# Side-chain substitutions in a nanobody designed against a HIRAN domain

Target, a HIRAN domain-containing protein from Massilia: MRDEVPKISGPGYYRINVAGESFYRDSLIRICGPRREDGVNIETYAELVLQDDNPYDKFAVQVWIDGHQVGHLPRESARAFRRIVRYGQLSQHERFKCAAVIRGGWDRGAGDHGDYGVRLDLPQDDD

Starting nanobody: DVQLVESGGGSVQAGGSLRLSCAASGRTLSDYILAWFRQAPGKEREFVVAILWEFGPTSYADSVKGRFTISVDNAKDTVYLQMNSLKPEDTAVYYCAARGSSFGSSDDYVYWGLGTQVTVSS

Folding the sequences together gives this model.
């Protein structure tokens, strides 16, 4: 039996942006397929991985989908998330699961294209 | 708003090194992507390298991989570009630029410096 990764649920609005998706375009193409004229709207799950050894920010939180990194939590979202982990007595865990949606990834020709974006369903402070 | 000021340009011979600096001011740069672009005379401006300020992921143009290194000093709000093994084709005006890192941000870089000249002679 594999260990369950804790799921963290937000209010259902997918309000948390992921930072830095543009550094992971190849991964997002593997997850979503090639760009389409009308883009994508894919509901999925993300893993949140605590990155305590990040050389720039010891509170960094990586975002992974389907075994590929797709970005980081923004700075303030990462700190809020780490408070949820600490307050909820979940500090023994290094990985967490949350609902995610992937949007964008359109290509209509003539320079009309956009990157994939990831949004997460996580609580914010005082939620 | 963000202001970006480049420095450190100059003339070197092929095989030499330069370090460019981009001092940022205005707002905190957490969750920003900082990048270097360059433009040679008569050519379109081209991407060189970017870094996600707060977390460190980088992306390099193939033409500079292994020779150029981007880094950030958060205490000084400064981005650096270390350029080693310079070639005459690296001659250009180098621009520092910034954009938001999230899907909801503009895909285009919205803050630009005025540029610093790099000249590499054979």
């Amino acid at each position: 039996m594999r260990d369950e990764v804790p799921k963290i649920s937000g209010p259902g609005y997918y309000r948390i942006n992921v930072a830095g998706e543009s550094f992971y375009r190849d991964s997002l193409i593997r997850i979503c397929g090639p760009r389409r004229e009308d883009g994508v709207n894919i509901e999925t799950y993300a893993e949140l991985v605590l990155q305590d050894d990040n050389p720039y920010d010891k509170f960094a939180v990586q975002v992974w989908i389907d075994g590929h990194q797709v970005g980081h939590l923004p700075r303030e979202s990462a700190r809020a998330f780490r408070r949820i982990v600490r307050y909820g007595q979940l500090s023994q865990h290094e990985r967490f699961k949350c609902a995610a949606v992937i949007r964008g990834g359109w290509d209509r020709g003539a320079g009309d294209h956009g990157d994939y974006g990831v949004r997460l369903d996580l609580p914010q402070d005082d939620d | 708003d963000v202001q970006l000021v480049e420095s450190g340009g100059g003339s070197v011979q092929a095989g030499g090194s330069l370090r460019l600096s981009c001092a940022a001011s205005g707002r905190t740069l957490s969750d920003y992507i900082l990048a270097w672009f360059r433009q040679a005379p008569g050519k379109e401006r081209e991407f060189v390298v970017a870094i996600l300020w707060e977390f460190g992921p980088t992306s390099y143009a193939d033409s500079v991989k292994g020779r150029f290194t981007i880094s950030v000093d958060n205490a000084k709000d400064t981005v650096y570009l270390q350029m080693n093994s310079l070639k005459p084709e690296d001659t250009a005006v180098y621009y520092c630029a910034a954009r938001g890192s999230s899907f909801g941000s503009s895909d285009d870089y919205v803050y630009w410096g005025l540029g610093t000249q790099v000249t590499v002679s054979s």

Residues were numbered sequentially along each chain, without an antibody numbering scheme. The site on the target included a helical stretch from Glu21 to Arg25, the adjoining strand from Asn17 to Ala19, loop residues around Asp57 and Asp115, and the segment from His72 to Arg75. All structures and outcomes were computed, with each change judged from a predicted interface and nothing measured. Each trial modified the best design so far, termed the parent sequence, and was compared with it.

## 1. A50L

Ala50, in the binder's CDR2, lay against target Phe23. With leucine there, the model rated binding far less likely, and the parent sequence was retained. No reliable complex emerged, possibly because the larger side chain crowded the aromatic ring.

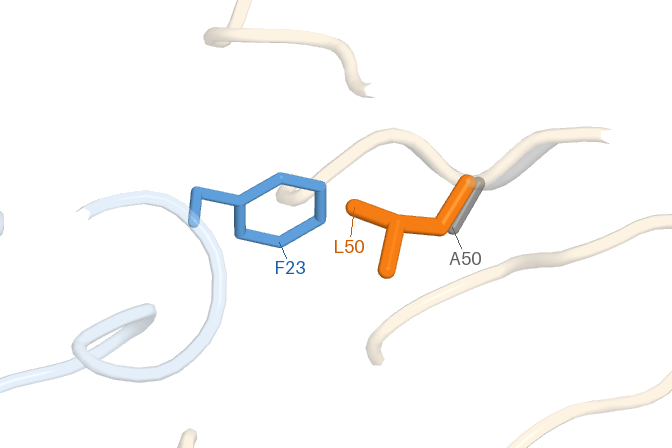
A50L overlaid on the parent pose beside target Phe23, with the old side chain gray, the new one orange and target residues blue. Here and below, any dashes link polar atoms that lie close in one sampled model; the text follows the consensus of the predictions, so the two can differ.

## 2. T58W

Thr58 of CDR2 only grazed target Phe23. The tryptophan variant was much less likely to bind, by the model, and was discarded. It could not be placed with confidence; the bulky indole may have disturbed the neighbouring binder residues that met Phe23.

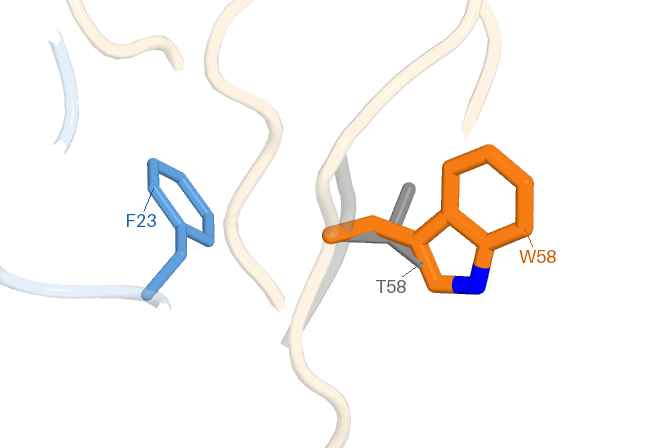
T58W overlaid on the parent pose, with target Phe23.

## 3. G104S

Gly104 of the binder's CDR3 had no consistent contact with the target. Serine raised the predicted likelihood of binding, and this variant became the parent sequence. Ser104 merely brushed target Asn17, which hardly explained the gain, although replacing a flexible glycine may have steadied the loop.

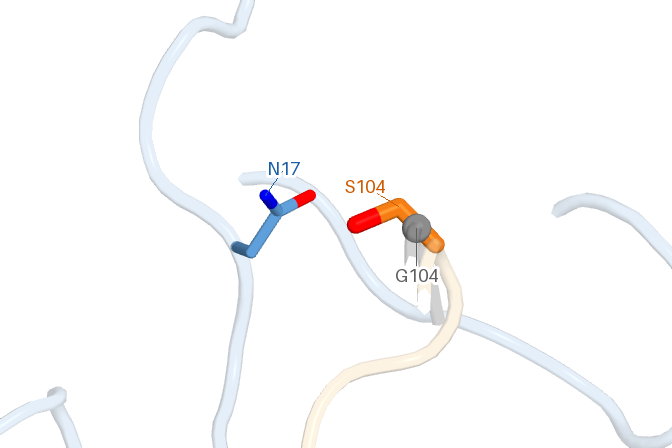
G104S with target Asn17.

## 4. S102D+D107S

In CDR3, Ser102 rested on target Asn17, while Asp107 lay near the like-charged target Asp115. The double substitution was modelled as less likely to bind and was dropped. Asp102 added a hydrogen bond to Asn17, and Ser107 made no lasting contact. A new bond and one fewer apparent repulsion would ordinarily help, so the contacts did not account for the result.

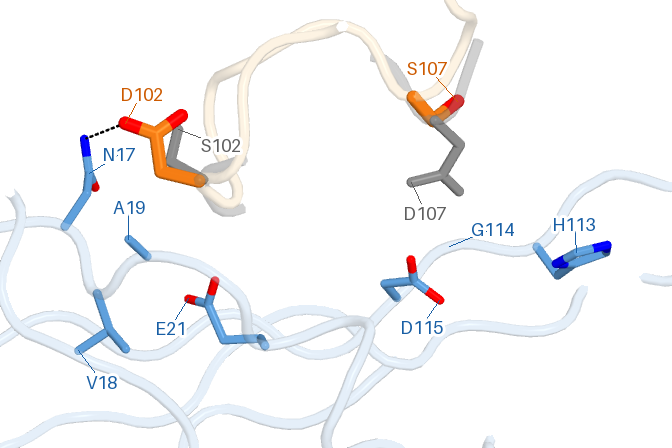
S102D+D107S with target residues including Asn17, Val18 and Asp115.

## 5. F55S

Phe55 of CDR2 packed against target Asp57, Ala60, His72 and Leu73, and its backbone hydrogen-bonded to target Asn54. Binding became far less likely in the model, so phenylalanine stayed. Ser55 kept only the backbone bond and the His72 contact. Elsewhere, binder Ile51 settled against target Tyr56, and binder Glu54 stopped packing on target Asp57. Serine was probably too small to fill the space left by the ring.

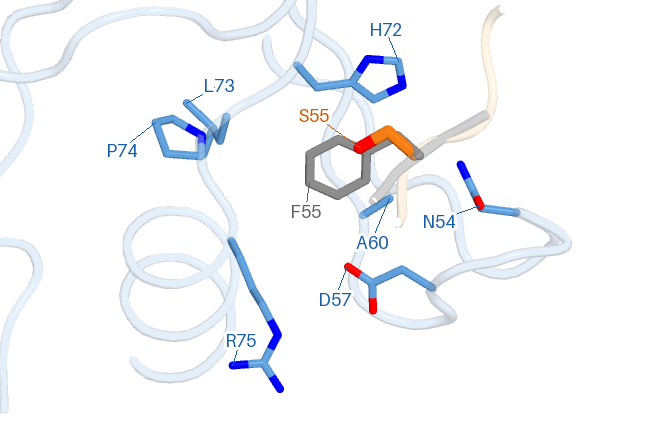
F55S with target residues including Asn54, Asp57, Ala60, His72 and Leu73.

## 6. L52M

Leu52 of CDR2 contacted target Gly20 and Phe23. The model considered the methionine variant much less likely to bind, and it was set aside. No dependable pose was obtained. Since both residues are hydrophobic, the compact, branched shape of leucine seemed to matter.

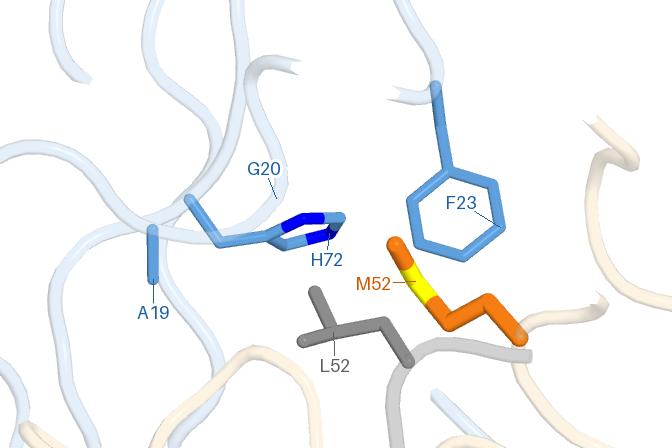
L52M with target Ala19, Gly20, Phe23 and His72.

## 7. I51W

Ile51 of CDR2 made only marginal contact with target Phe23 and Tyr56. Tryptophan sharply lowered the predicted chance of binding, leaving the parent sequence in place. The binding mode was uncertain. This position usually points into the nanobody core, where a large ring could distort the base of the loop.

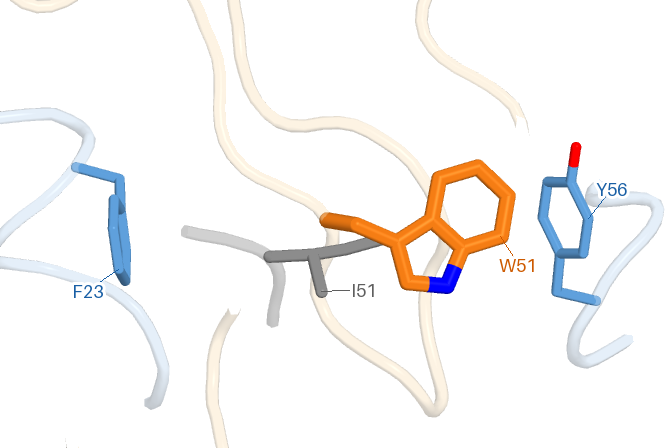
I51W with target Phe23 and Tyr56.

## 8. I51G

The same lightly contacting isoleucine was next replaced by glycine. This variant too was far less likely to bind, by the model, and was not kept. Again no credible complex formed. The cost of both adding and removing bulk suggested that Ile51 supported the shape of CDR2.

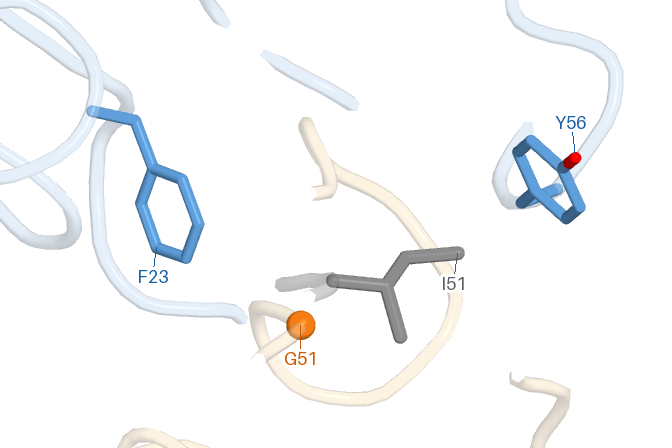
I51G with target Phe23 and Tyr56.

## 9. I33L

Ile33, in CDR1, packed against target Phe23. Its isomer leucine made predicted binding much less likely and was rejected. The model found no convincing pose. Only the branch point had moved, which implied a closely fitted surface around Phe23.

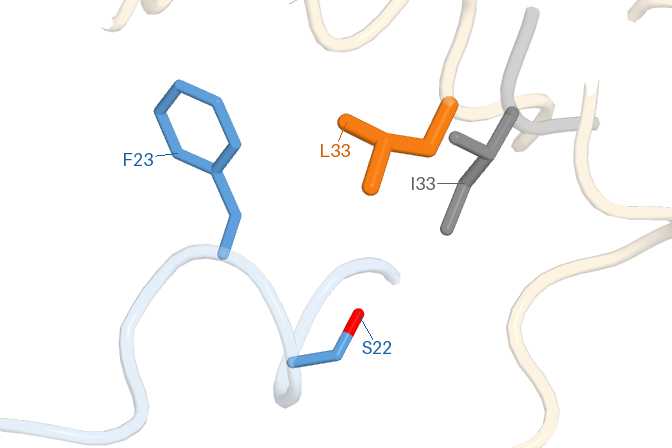
I33L with target Ser22 and Phe23.

## 10. P57T

Pro57 of CDR2 touched target Phe23, Tyr24 and His72. With threonine, the design was more likely to bind, by the model, and it became the parent sequence, now carrying G104S+P57T.

Thr57 retained the Phe23 and Tyr24 contacts but left His72. Binder Phe55 gained target Pro74, the binder's Ser102 hydrogen-bonded to the backbone of target Val18, and the backbone of binder Phe103 bonded to target Glu21. Binder Asp31 lost its contacts with target Pro74 and Arg75. Removing the rigid proline may have let the nanobody reseat, favoring CDR3 at the expense of CDR1.

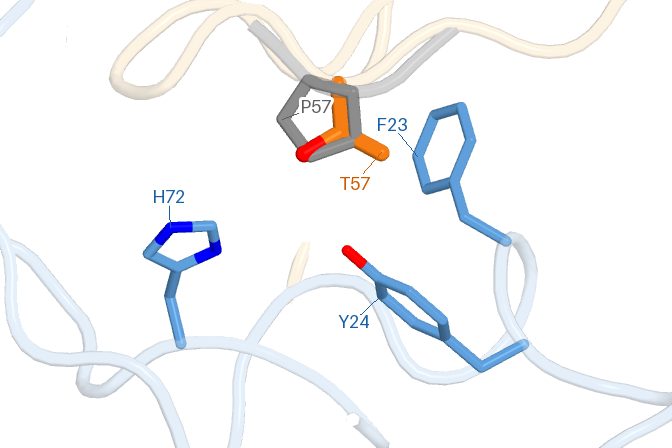
P57T with target Phe23, Tyr24 and His72.

## 11. E54F+D107K

Glu54 of CDR2 formed a salt bridge with target Arg75 and lay against the like-charged target Asp57. Asp107 of CDR3 by now paired with target Arg25 while also touching target Asp115. Together, the substitutions left the nanobody far less likely to bind in the prediction, and neither was adopted. No trustworthy pose resulted. Losing two salt bridges and placing lysine near an arginine were plausible causes, but their effects could not be separated.

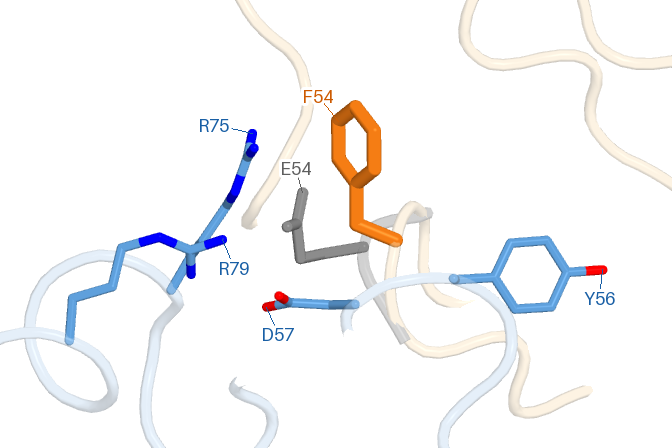
E54F with target Tyr56, Asp57, Arg75 and Arg79.

## 12. F55Y+S106T

The ring of binder Phe55 lay among target Asp57, Ala60, His72, Leu73 and Pro74, whereas Ser106 of CDR3 had no persistent partner. The model judged this pair more likely to bind, and both substitutions entered the parent sequence.

Tyr55 kept the backbone bond to target Asn54, packed against Asn54, Asp57, Ala60 and His72, and hydrogen-bonded to the backbone at Leu73 and Arg75. Thr106 remained out of contact. A hydroxyl anchoring the ring to the target's main chain was an attractive explanation, although neither substitution was tested alone.

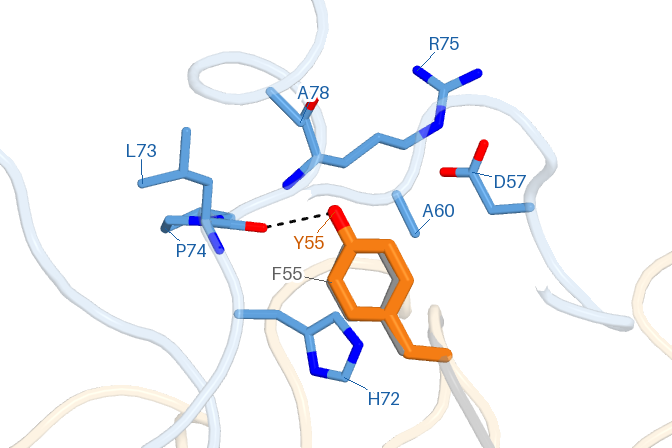
F55Y with target residues including Asp57, Ala60, His72, Leu73 and Arg75.

## 13. S30G+S101Y

Ser30 of CDR1 leaned on target Arg75. Ser101 of CDR3 touched target Ala19 and shared a backbone-to-backbone hydrogen bond with target Gly20. The modelled likelihood of binding fell steeply, and the parent sequence stood.

Gly30 lost its contact, while Tyr101 reached target Asn17, Ala19 and Pro74 but lacked the Gly20 bond. Binder Leu52 also left Gly20, and binder Tyr55 lost its packing on target Asn54 and its bond to Arg75, although binder Glu54 gained a salt bridge to target Arg79. The new ring may have wedged the surfaces apart, but S30G could also have contributed.

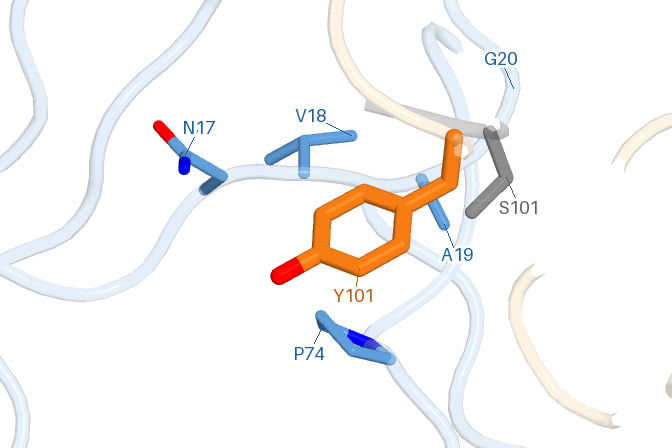
S101Y with target Asn17, Val18, Ala19, Gly20 and Pro74.

## 14. Y55F+S102D

Binder Tyr55 hydrogen-bonded to the target backbone at Leu73 and Arg75, and binder Ser102 did so at Val18. Changing both gave a design much less likely to bind, by the model, and it was abandoned.

All three bonds disappeared, although Phe55 still packed against target Asp57, Ala60 and His72, and Asp102 against target Asn17. Binder Ser30, Leu52 and Phe103 also lost contacts with target Arg75, Gly20 and Glu21, respectively. The result was consistent with both hydroxyls helping to seat the nanobody, without isolating either.

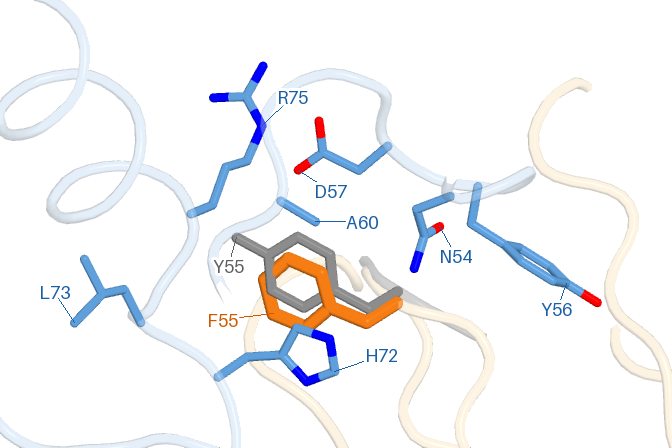
Y55F with target residues including Asp57, Ala60, His72, Leu73 and Arg75.

## 15. L52D+S101G

Binder Leu52 covered target Gly20 and Phe23, and binder Ser101 met target Ala19 and the Gly20 backbone. The prediction made this variant far less likely to bind, so the parent sequence was kept. Its placement was unresolved. Aspartate may have buried a charge where even methionine had fitted poorly, and glycine may have loosened CDR3.

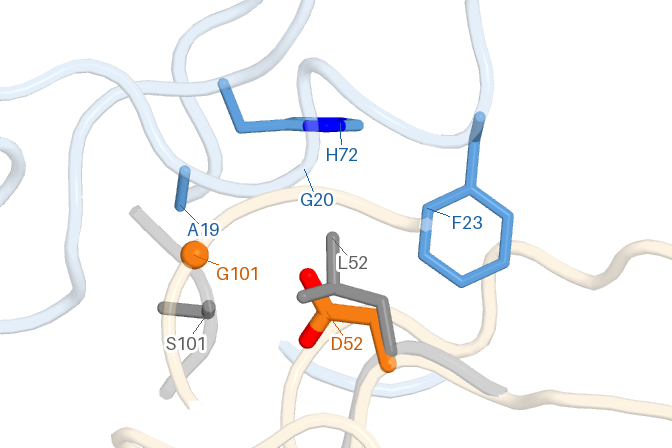
L52D+S101G overlaid on the parent pose, with target Ala19, Gly20, Phe23 and His72.

## The final design and the preferences of the site

The best design came from trial 12 and carried F55Y+P57T+G104S+S106T. By the model, it was far more likely to bind than the starting nanobody, and its interface was confidently predicted.

Final sequence: DVQLVESGGGSVQAGGSLRLSCAASGRTLSDYILAWFRQAPGKEREFVVAILWEYGTTSYADSVKGRFTISVDNAKDTVYLQMNSLKPEDTAVYYCAARGSSFSSTDDYVYWGLGTQVTVSS

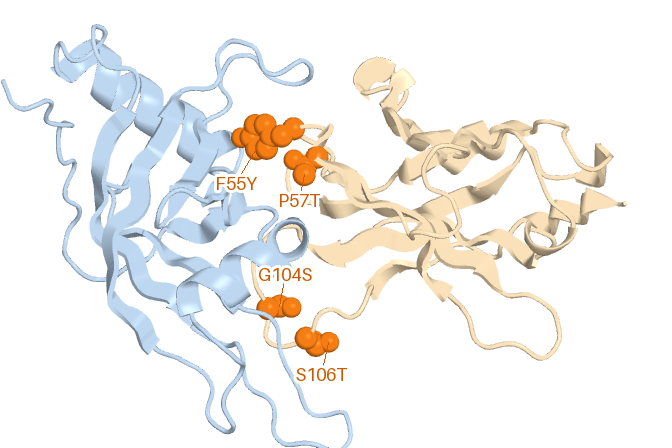
The final complex, with the target pale blue, the binder pale orange and side chains differing from the start as orange spheres.

The predictions favored a close fit around target Phe23, supplied by binder Ile33, Ala50, Leu52, Thr57 and Ser59 and probably supported by Ile51. Binder position 55 called for an aromatic ring, with tyrosine able to bond to the target backbone. In CDR3, the favored design kept small serines at 101 and 102 along target Asn17 to Gly20, had serine in place of glycine at 104, and laid Phe103 against target Trp106 and Tyr116. Acidic binder residues at 54 and 107 paired with target Arg75 and Arg25, despite nearby aspartates.

The predictions disfavored added bulk or altered branching around target Phe23, a much larger or smaller residue at binder position 51, and serine at 55. Combinations that removed those acidic residues, replaced Ser101 or introduced Asp102 also fared poorly, although no single substitution within them could be held responsible.